# Substitutions in a minibinder against a YbjN domain-containing protein

Our target is a YbjN domain-containing protein from Micrococcales.

Target sequence: MSGPGWLLRVLGGLPKPTKRPSPDDEPPRPLSRDRIGDYLLGRGYRFVVDEDGDLTGTWDGSRFWFLMLGEQEEILQVRGRWHRTFTLEQRAAVGLAVNDWNRERIWPKAYLREEDGAIALYSEVSADFEPGVTDLQLAQLVACGLGTGVQMFAALDGLLPRDETPPDDLPDN

Starting minibinder: MSYEELREEALDVAKEYLRENYDIDDFDDYTIIIDKDIYSETDAFIVNIRSKIDGFMLQLYVEYIEN

Structure prediction before any mutation:
């Protein structure tokens, strides 16, 4: 089907809860850093453990963390930080763009932080896995956080002149 | 094509995807919201799908390609 047409891409999603086991269904198990690491290794992704014990790597030049939050470490959050920054003068305009982004998208959540005299852009996708999580559900949440984060950073990159700041020191994935 | 025509076609594409990949035929059980992607230079839409009865959620990017 060459010529005009529609292209569809899944940006992210959450699967239906498993209510009835089948021969192919795995039971949910507690979230853990080992399971997150196993997924990343299975995809051939490169990552390290940072000073806080969190798994982190680089996708499309931007840094991502895989965080376990909550009092029982039951929440998986995929958090990204864009490799570029905005100036303080740009804060108001970029804030409006981020607000519009969050209004239009379920994922990722976007927000700004002032860091070292500049404005950083972050992405977040989170899921509460208190009841446990299957390997498929874990893979889908991680893929959602990475995919939607990279897409958002690329979309908002077009709002700035090209930056020649050196990339992150971690190998890109 | 007008915006309304493109939007309607994009929605139809998303619904067919849901039928084919998730066996969803009764859309009354789902909230489907479609918006123009204001960050794209092409005719692209973000389609957000949420089940009214369980935790299923899906976000689709649907783009009209003029090639």
């Amino acid at each position: 089907m060459s010529g005009p047409g529609w292209l569809l891409r899944v940006l992210g999603g959450l699967p239906k809860p498993t209510k009835r086991p089948s021969p192919d269904d795995e039971p949910p198990r507690p979230l853990s850093r080992d399971r997150i690491g196993d997924y990343l290794l299975g995809r051939g992704y490169r990552f390290v453990v940072d000073e806080d014990g969190d798994l982190t790597g680089t996708w499309d030049g931007s840094r991502f963390w895989f965080l376990m939050l909550g009092e029982q470490e039951e929440i998986l959050q995929v958090r990204g930080r864009w490799h570029r920054t905005f100036t303080l003068e740009q804060r108001a305009a970029v804030g409006l763009a981020v607000n519009d982004w969050n209004r239009e998208r379920i994922w990722p959540k976007a927000y700004l932080r002032e860091e070292d005299g500049a404005i950083a852009l972050y992405s977040e996708v989170s899921a509460d896995f208190e009841p446990g999580v299957t390997d498929l559900q874990l893979a889908q949440l991680v893929a959602c956080g990475l995919g939607t984060g990279v897409q958002m950073f690329a979309a908002l990159d077009g709002l700035l002149p090209r930056d020649e700041t050196p990339p992150d020191d971690l190998p890109d994935n | 094509m007008s915006y309304e025509e493109l939007r309607e076609e994009a929605l139809d594409v998303a619904k067919e995807y849901l039928r084919e990949n998730y066996d969803i035929d009764d859309f009354d059980d789902y909230t489907i919201i479609i918006d123009k992607d204001i960050y794209s230079e092409t005719d692209a839409f973000i389609v957000n799908i949420r089940s009214k009865i369980d935790g299923f959620m899906l976000q689709l990017y649907v783009e009209y390609i003029e090639n």

Every structure and outcome we look at is a computed prediction, and none has been tested at the bench.

## Design 1: F56Y and E63N

We begin with binder F56, a loop residue resting against target K16, and binder E63, whose backbone in the third strand pairs with target L7. Together, F56Y and E63N are predicted to impair binding. The model cannot place this binder reliably, so we have no new contacts to inspect, and either substitution could be responsible.

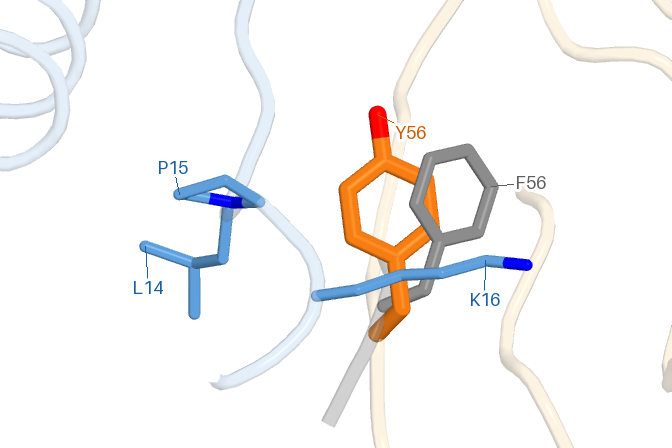
F56Y, overlaid on the earlier pose near target L14, P15 and K16, with the old side chain gray, the new one orange and target residues blue. In every panel, a dashed line is a polar contact in that particular model; the text follows the consensus of the predictions, so the two can differ.

## Design 2: A10V and N48V

Binder A10, in the first helix, touches target W6. Binder N48, in the second strand, hydrogen-bonds to the backbone of target E104 and contacts I106. With valine at both positions, the design is predicted to bind worse, and its placement is uncertain. Crowding near target W6 and a lost hydrogen bond are both possible causes.

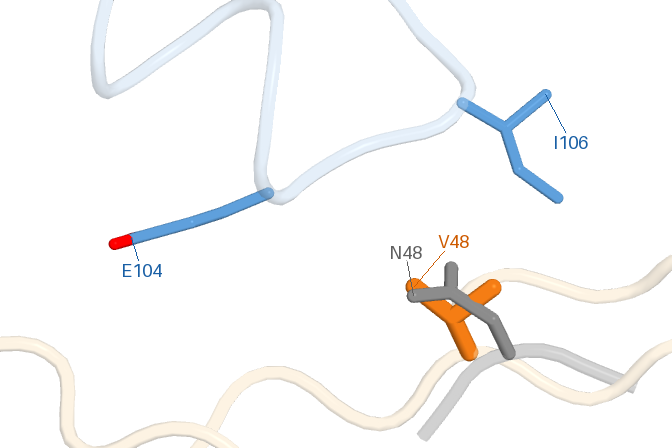
N48V with target E104 and I106.

## Design 3: N48V

Now take N48V alone, replacing the amide that reaches the backbone of target E104. The modelled interface deteriorates. Valine still touches target I106 but cannot make the hydrogen bond. Binder Q59 also loses its bond to the I106 backbone, although binder Y39 picks up target L159. The exposed backbone here probably needs a polar partner.

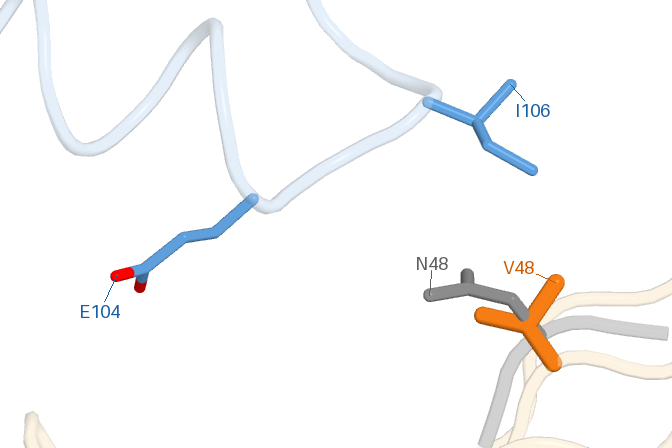
N48V beside target E104 and I106.

## Design 4: F56E and V62L

F56E puts an acid where the binder's ring meets target K16, and V62L enlarges a third-strand residue lying against target W6 and L8. The predicted effect is negative, with no dependable binding pose. An acid beside a lysine sounds attractive, but we see no sign of a benefit in this pair, and we cannot separate the two effects.

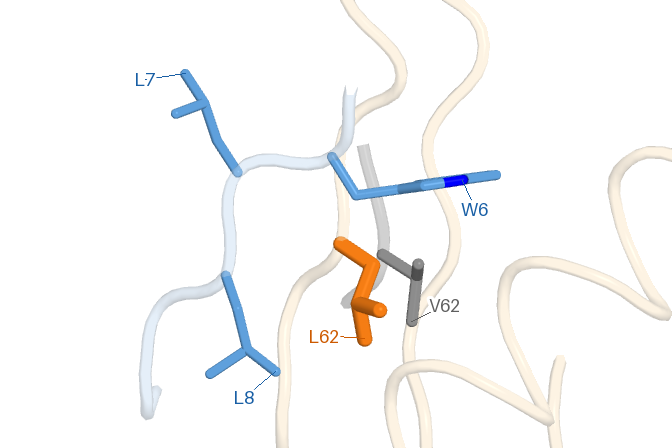
V62L with target W6, L7 and L8.

## Design 5: D43E and G55I

Next come two binder loop residues: D43 grazes target W6, and G55 grazes target L14, P15 and P17. With D43E and G55I, predicted binding is essentially unchanged. E43 finds no lasting partner and I55 remains peripheral, while binder F56 adds a contact with target P15 and binder I65 with target L7. Both positions seem too marginal to matter much, and we keep the parent sequence.

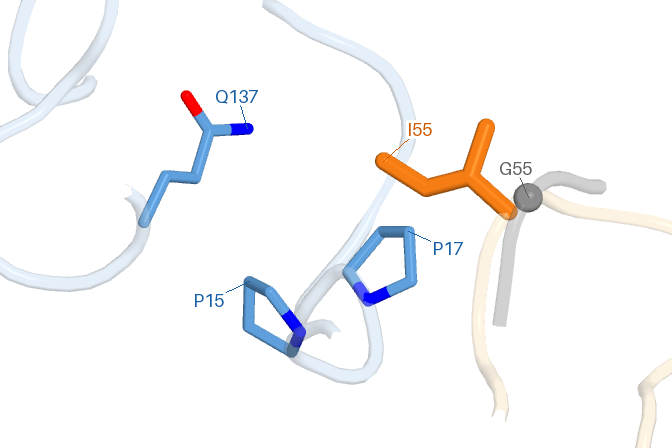
G55I with target P15, P17 and Q137.

## Design 6: D37N and Y39D

In a binder loop, D37 forms a salt bridge with target R105. Its neighbor Y39 lies against target W101, A155 and L156 and hydrogen-bonds to the backbone of A97. D37N and Y39D remove a charge and a ring, yet the predicted effect is neutral.

N37 only brushes the target, and D39 has no stable contact. Binder D35 now lies near the like charge of target E104, and binder Q59 loses its bond to the backbone of target I106. However, binder I38 gains contacts with target W101 and A155, which may compensate. The parent sequence stays.

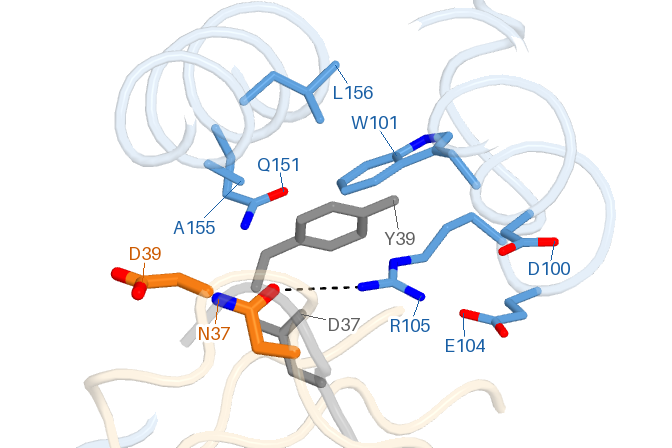
Y39D and D37N with target D100, W101, E104, R105, Q151, A155 and L156.

## Design 7: E63A

Binder E63 pairs with target L7 through its backbone, and E63A trims only the side chain. The design is predicted to bind far worse, and no reliable complex emerges. The contacts do not explain this, since alanine can make the same backbone bonds. Perhaps glutamate supports the strand or complements the positive charge of target R9.

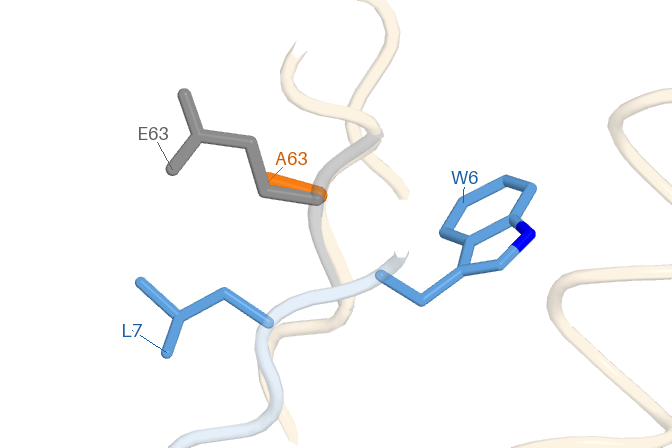
E63A, overlaid on the earlier pose near target W6 and L7.

## Design 8: Y39F and V62L

Y39F removes the binder hydroxyl that reaches the backbone of target A97, while V62L lengthens the side chain against target W6 and L8. The modelled interface is about as good as before, so neither is kept. F39 contacts target A97, W101 and L156, L62 retains both partners, and binder I38 gains target D100. The hydroxyl looks dispensable, and the tolerance of leucine here casts suspicion on F56E in design 4.

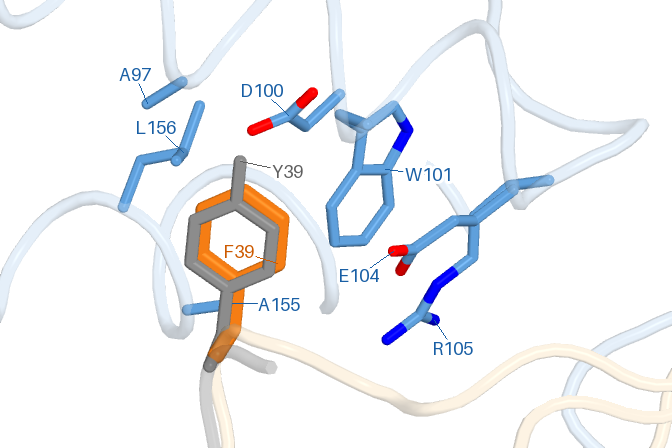
Y39F with target A97, D100, W101, E104, R105, A155 and L156.

## Design 9: I46W

Binder I46, in the second strand, sits against target R105. Tryptophan can stack on arginine, but it also needs room. I46W is predicted to impair binding, and the model settles on no trustworthy pose. The indole may simply be too large for this site.

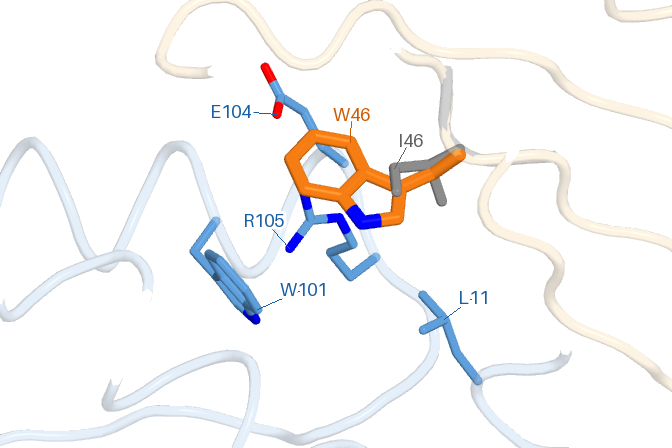
I46W, overlaid on the earlier pose near target L11, W101, E104 and R105.

## Design 10: E9K and L60E

E9K reverses the charge of a binder helix residue that touches and hydrogen-bonds to target W6. L60E changes a third-strand residue nestled against target L8 and V10. The predicted effect is strongly negative, and the binder's position becomes uncertain. Lysine cannot accept that hydrogen bond, and glutamate suits a hydrophobic patch poorly, so either could contribute.

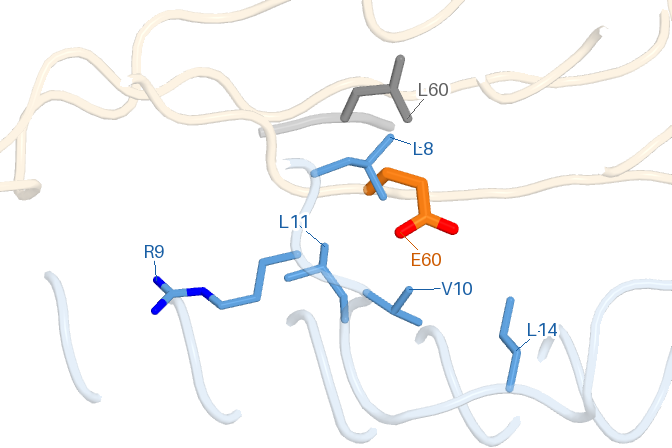
L60E with target L8, R9, V10, L11 and L14.

## Design 11: M57P

Binder M57, in the third strand, pairs its backbone with target L14 and lays its side chain against L14, I106 and W107. With M57P, the design is predicted to bind worse and lacks a convincing pose. Proline has no backbone NH and little reach, so it plausibly disturbs both the pairing and the packing.

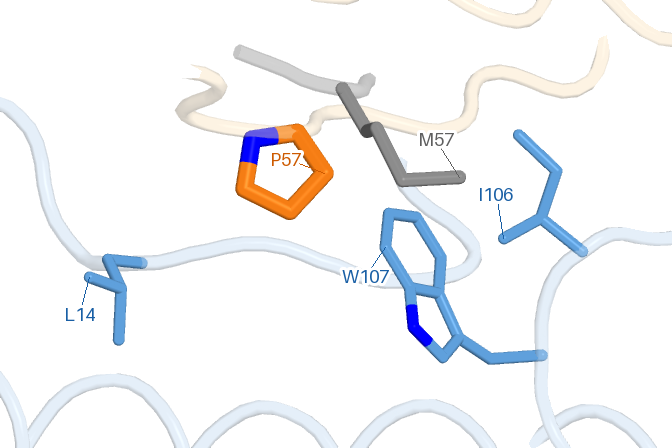
M57P with target L14, I106 and W107.

## Design 12: D35N and Y39F

Binder D35, in the first strand, makes only glancing contact with target E104. We combine D35N with Y39F, at the ring lying against target W101, A155 and L156. This pair is predicted to improve binding greatly, and it becomes the parent sequence.

N35 now touches target E104 and hydrogen-bonds to its backbone, while F39 contacts target A97, D100, W101 and L156. Binder I38 also gains target D100, and binder I65 gains target L7. Replacing an acid near E104 with a neutral hydrogen-bond donor makes chemical sense. Design 8, which also had Y39F, points toward D35N, but we never see that substitution alone.

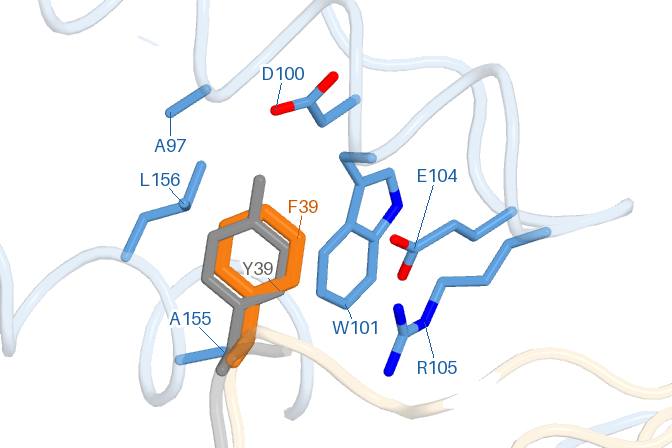
Y39F among target A97, D100, W101, E104, R105, A155 and L156.

## Design 13: M57Q and I65L

M57Q makes the binder residue against target L14, I106 and W107 polar. I65L reshapes a third-strand residue that pairs with target G5 and touches L7. The modelled interface deteriorates sharply. Both backbone pairings survive, and L65 touches target G5, W6 and L7. But Q57 packs only against target W107, and binder N35 loses its bond to target E104. Lost hydrophobic packing is a likely contributor.

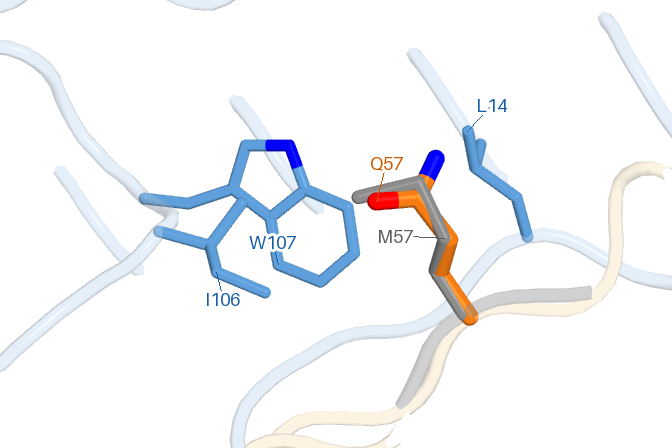
M57Q with target L14, I106 and W107.

## Design 14: F45W and Y61S

F45W enlarges a second-strand binder ring that touches target W6. Y61S shrinks a third-strand residue that pairs with target R9 and lies against R9 and L11. The design is predicted to bind better, and we carry both forward.

W45 still meets target W6. S61 keeps the backbone pairing and the contact with target L11, and binder E63 gains a salt bridge to target R9. The smaller serine may free that arginine, or the larger ring may cover W6 better; we cannot divide the credit.

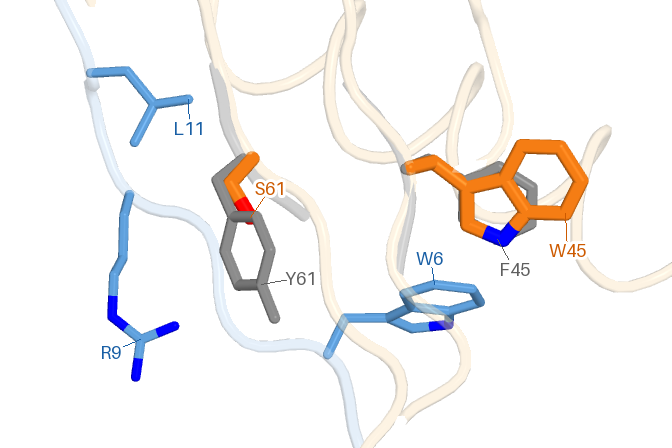
Y61S and F45W with target W6, R9 and L11.

## Design 15: M57Q

Here is M57Q by itself, again replacing the binder methionine against target L14, I106 and W107. It is predicted to impair binding severely. The backbone pairing remains, but the side chain loses L14 and I106, keeping only W107. So I65L is not needed for a large loss. Glutamine is about as long as methionine, which suggests that this site depends on hydrophobic character.

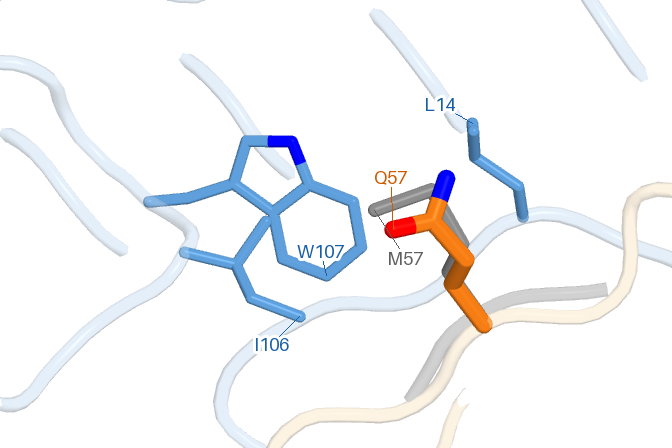
M57Q beside target L14, I106 and W107.

## Design 16: E9F and V62M

Binder E9 touches and hydrogen-bonds to target W6, and binder V62 contacts target W6 and L8. For E9F with V62M, the predicted effect is negative. Both new side chains keep those packing partners, but the hydrogen bond disappears. That loss may be the cause, though methionine could also fit less well.

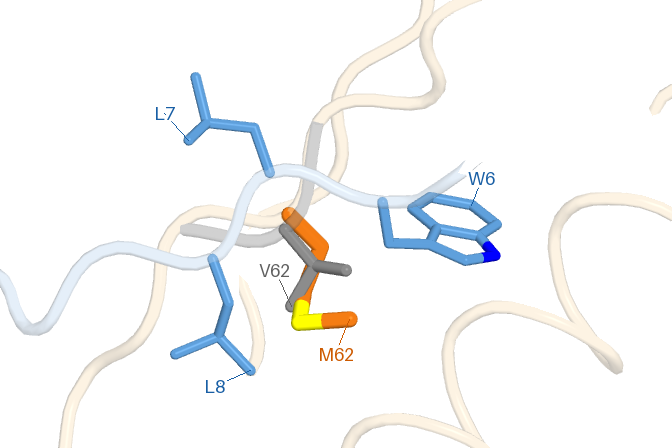
V62M with target W6, L7 and L8.

## Design 17: F39W and E63D

F39W expands the binder ring against target A97, D100, W101, L156 and L159. E63D shortens the binder acid that pairs with target L7 and forms a salt bridge with R9. This design is predicted to bind worse.

W39 gains target M152 and a hydrogen bond to the A97 backbone but gives up D100 and L159; binder E41 now touches L159. D63 keeps its backbone pairing without the salt bridge. Binder N35 loses its bond to target E104, and binder I65 loses target L7. The bulkier ring may shift the loop, and aspartate may be too short.

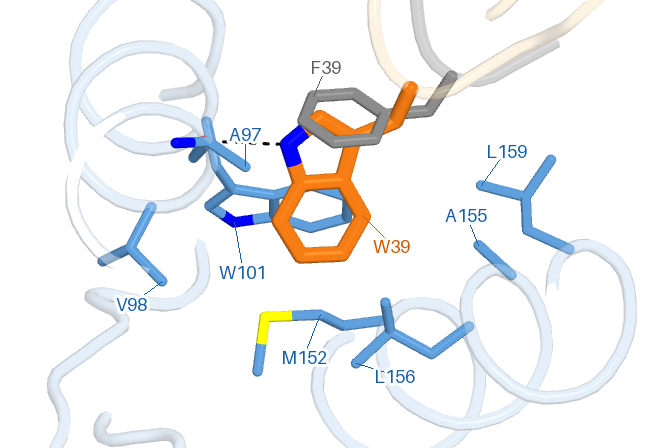
F39W with target A97, V98, W101, M152, A155, L156 and L159.

## Design 18: I33T

Binder I33 sits in the first strand and has no persistent contact with the target. With I33T, the modelled interface improves, and we keep the substitution. Threonine has no lasting target contact either, so the contacts offer no explanation. An indirect effect through the binder's own fold is possible.

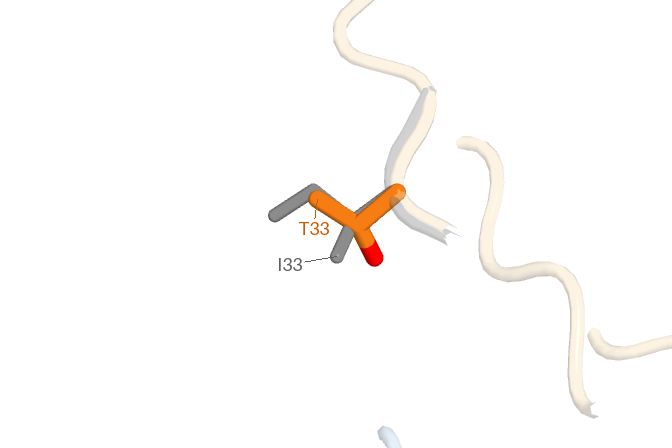
I33T, with no target residue near enough to be drawn.

## What this target wants from a binder

The best design carries I33T, D35N, Y39F, F45W and Y61S. It is predicted to bind far better than the starting sequence, and its interface is modelled with confidence.

Final sequence: MSYEELREEALDVAKEYLRENYDIDDFDDYTITINKDIFSETDAWIVNIRSKIDGFMLQLSVEYIEN

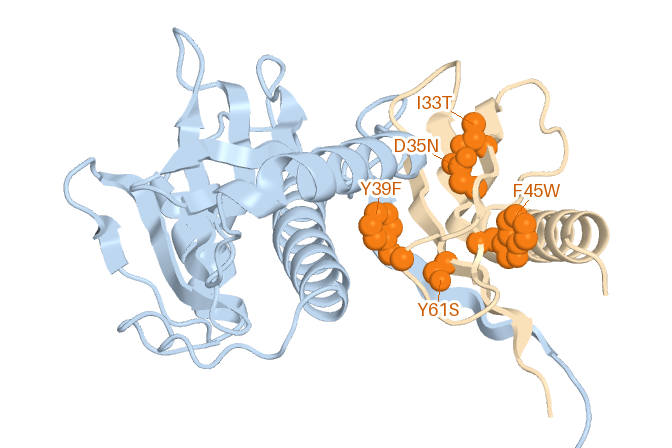
The final complex, with the target pale blue, the binder pale orange and side chains that differ from the start as orange spheres.

The predictions favor a binder strand, here residues 57 to 65, whose backbone pairs with the target between G5 and L14. Along it, they favor hydrophobic M57 against target L14, I106 and W107, with L60 and V62 covering target W6, L8 and V10. Binder Q59 adds hydrogen bonds to the backbone of target I106 and W107. Serine serves at binder position 61, where it finally hydrogen-bonds to target R9. Glutamate is preferred at 63, although its salt bridge is absent from the final model.

Around target W6, the favored binder has an aromatic residue at 45 and a hydrogen-bond acceptor at 9. Near target E104, it has neutral amides at 35 and 48 that reach the backbone. Phenylalanine at binder position 39 suits the target's helical patch around W101, though that ring appears less essential than M57.

The clearest things to avoid in the binder, judging from single substitutions, are glutamine or proline at 57, valine at 48, tryptophan at 46 and alanine at 63. The predictions also disfavor an acid at 56 or 60 and the loss of E9, but that evidence comes only from paired substitutions.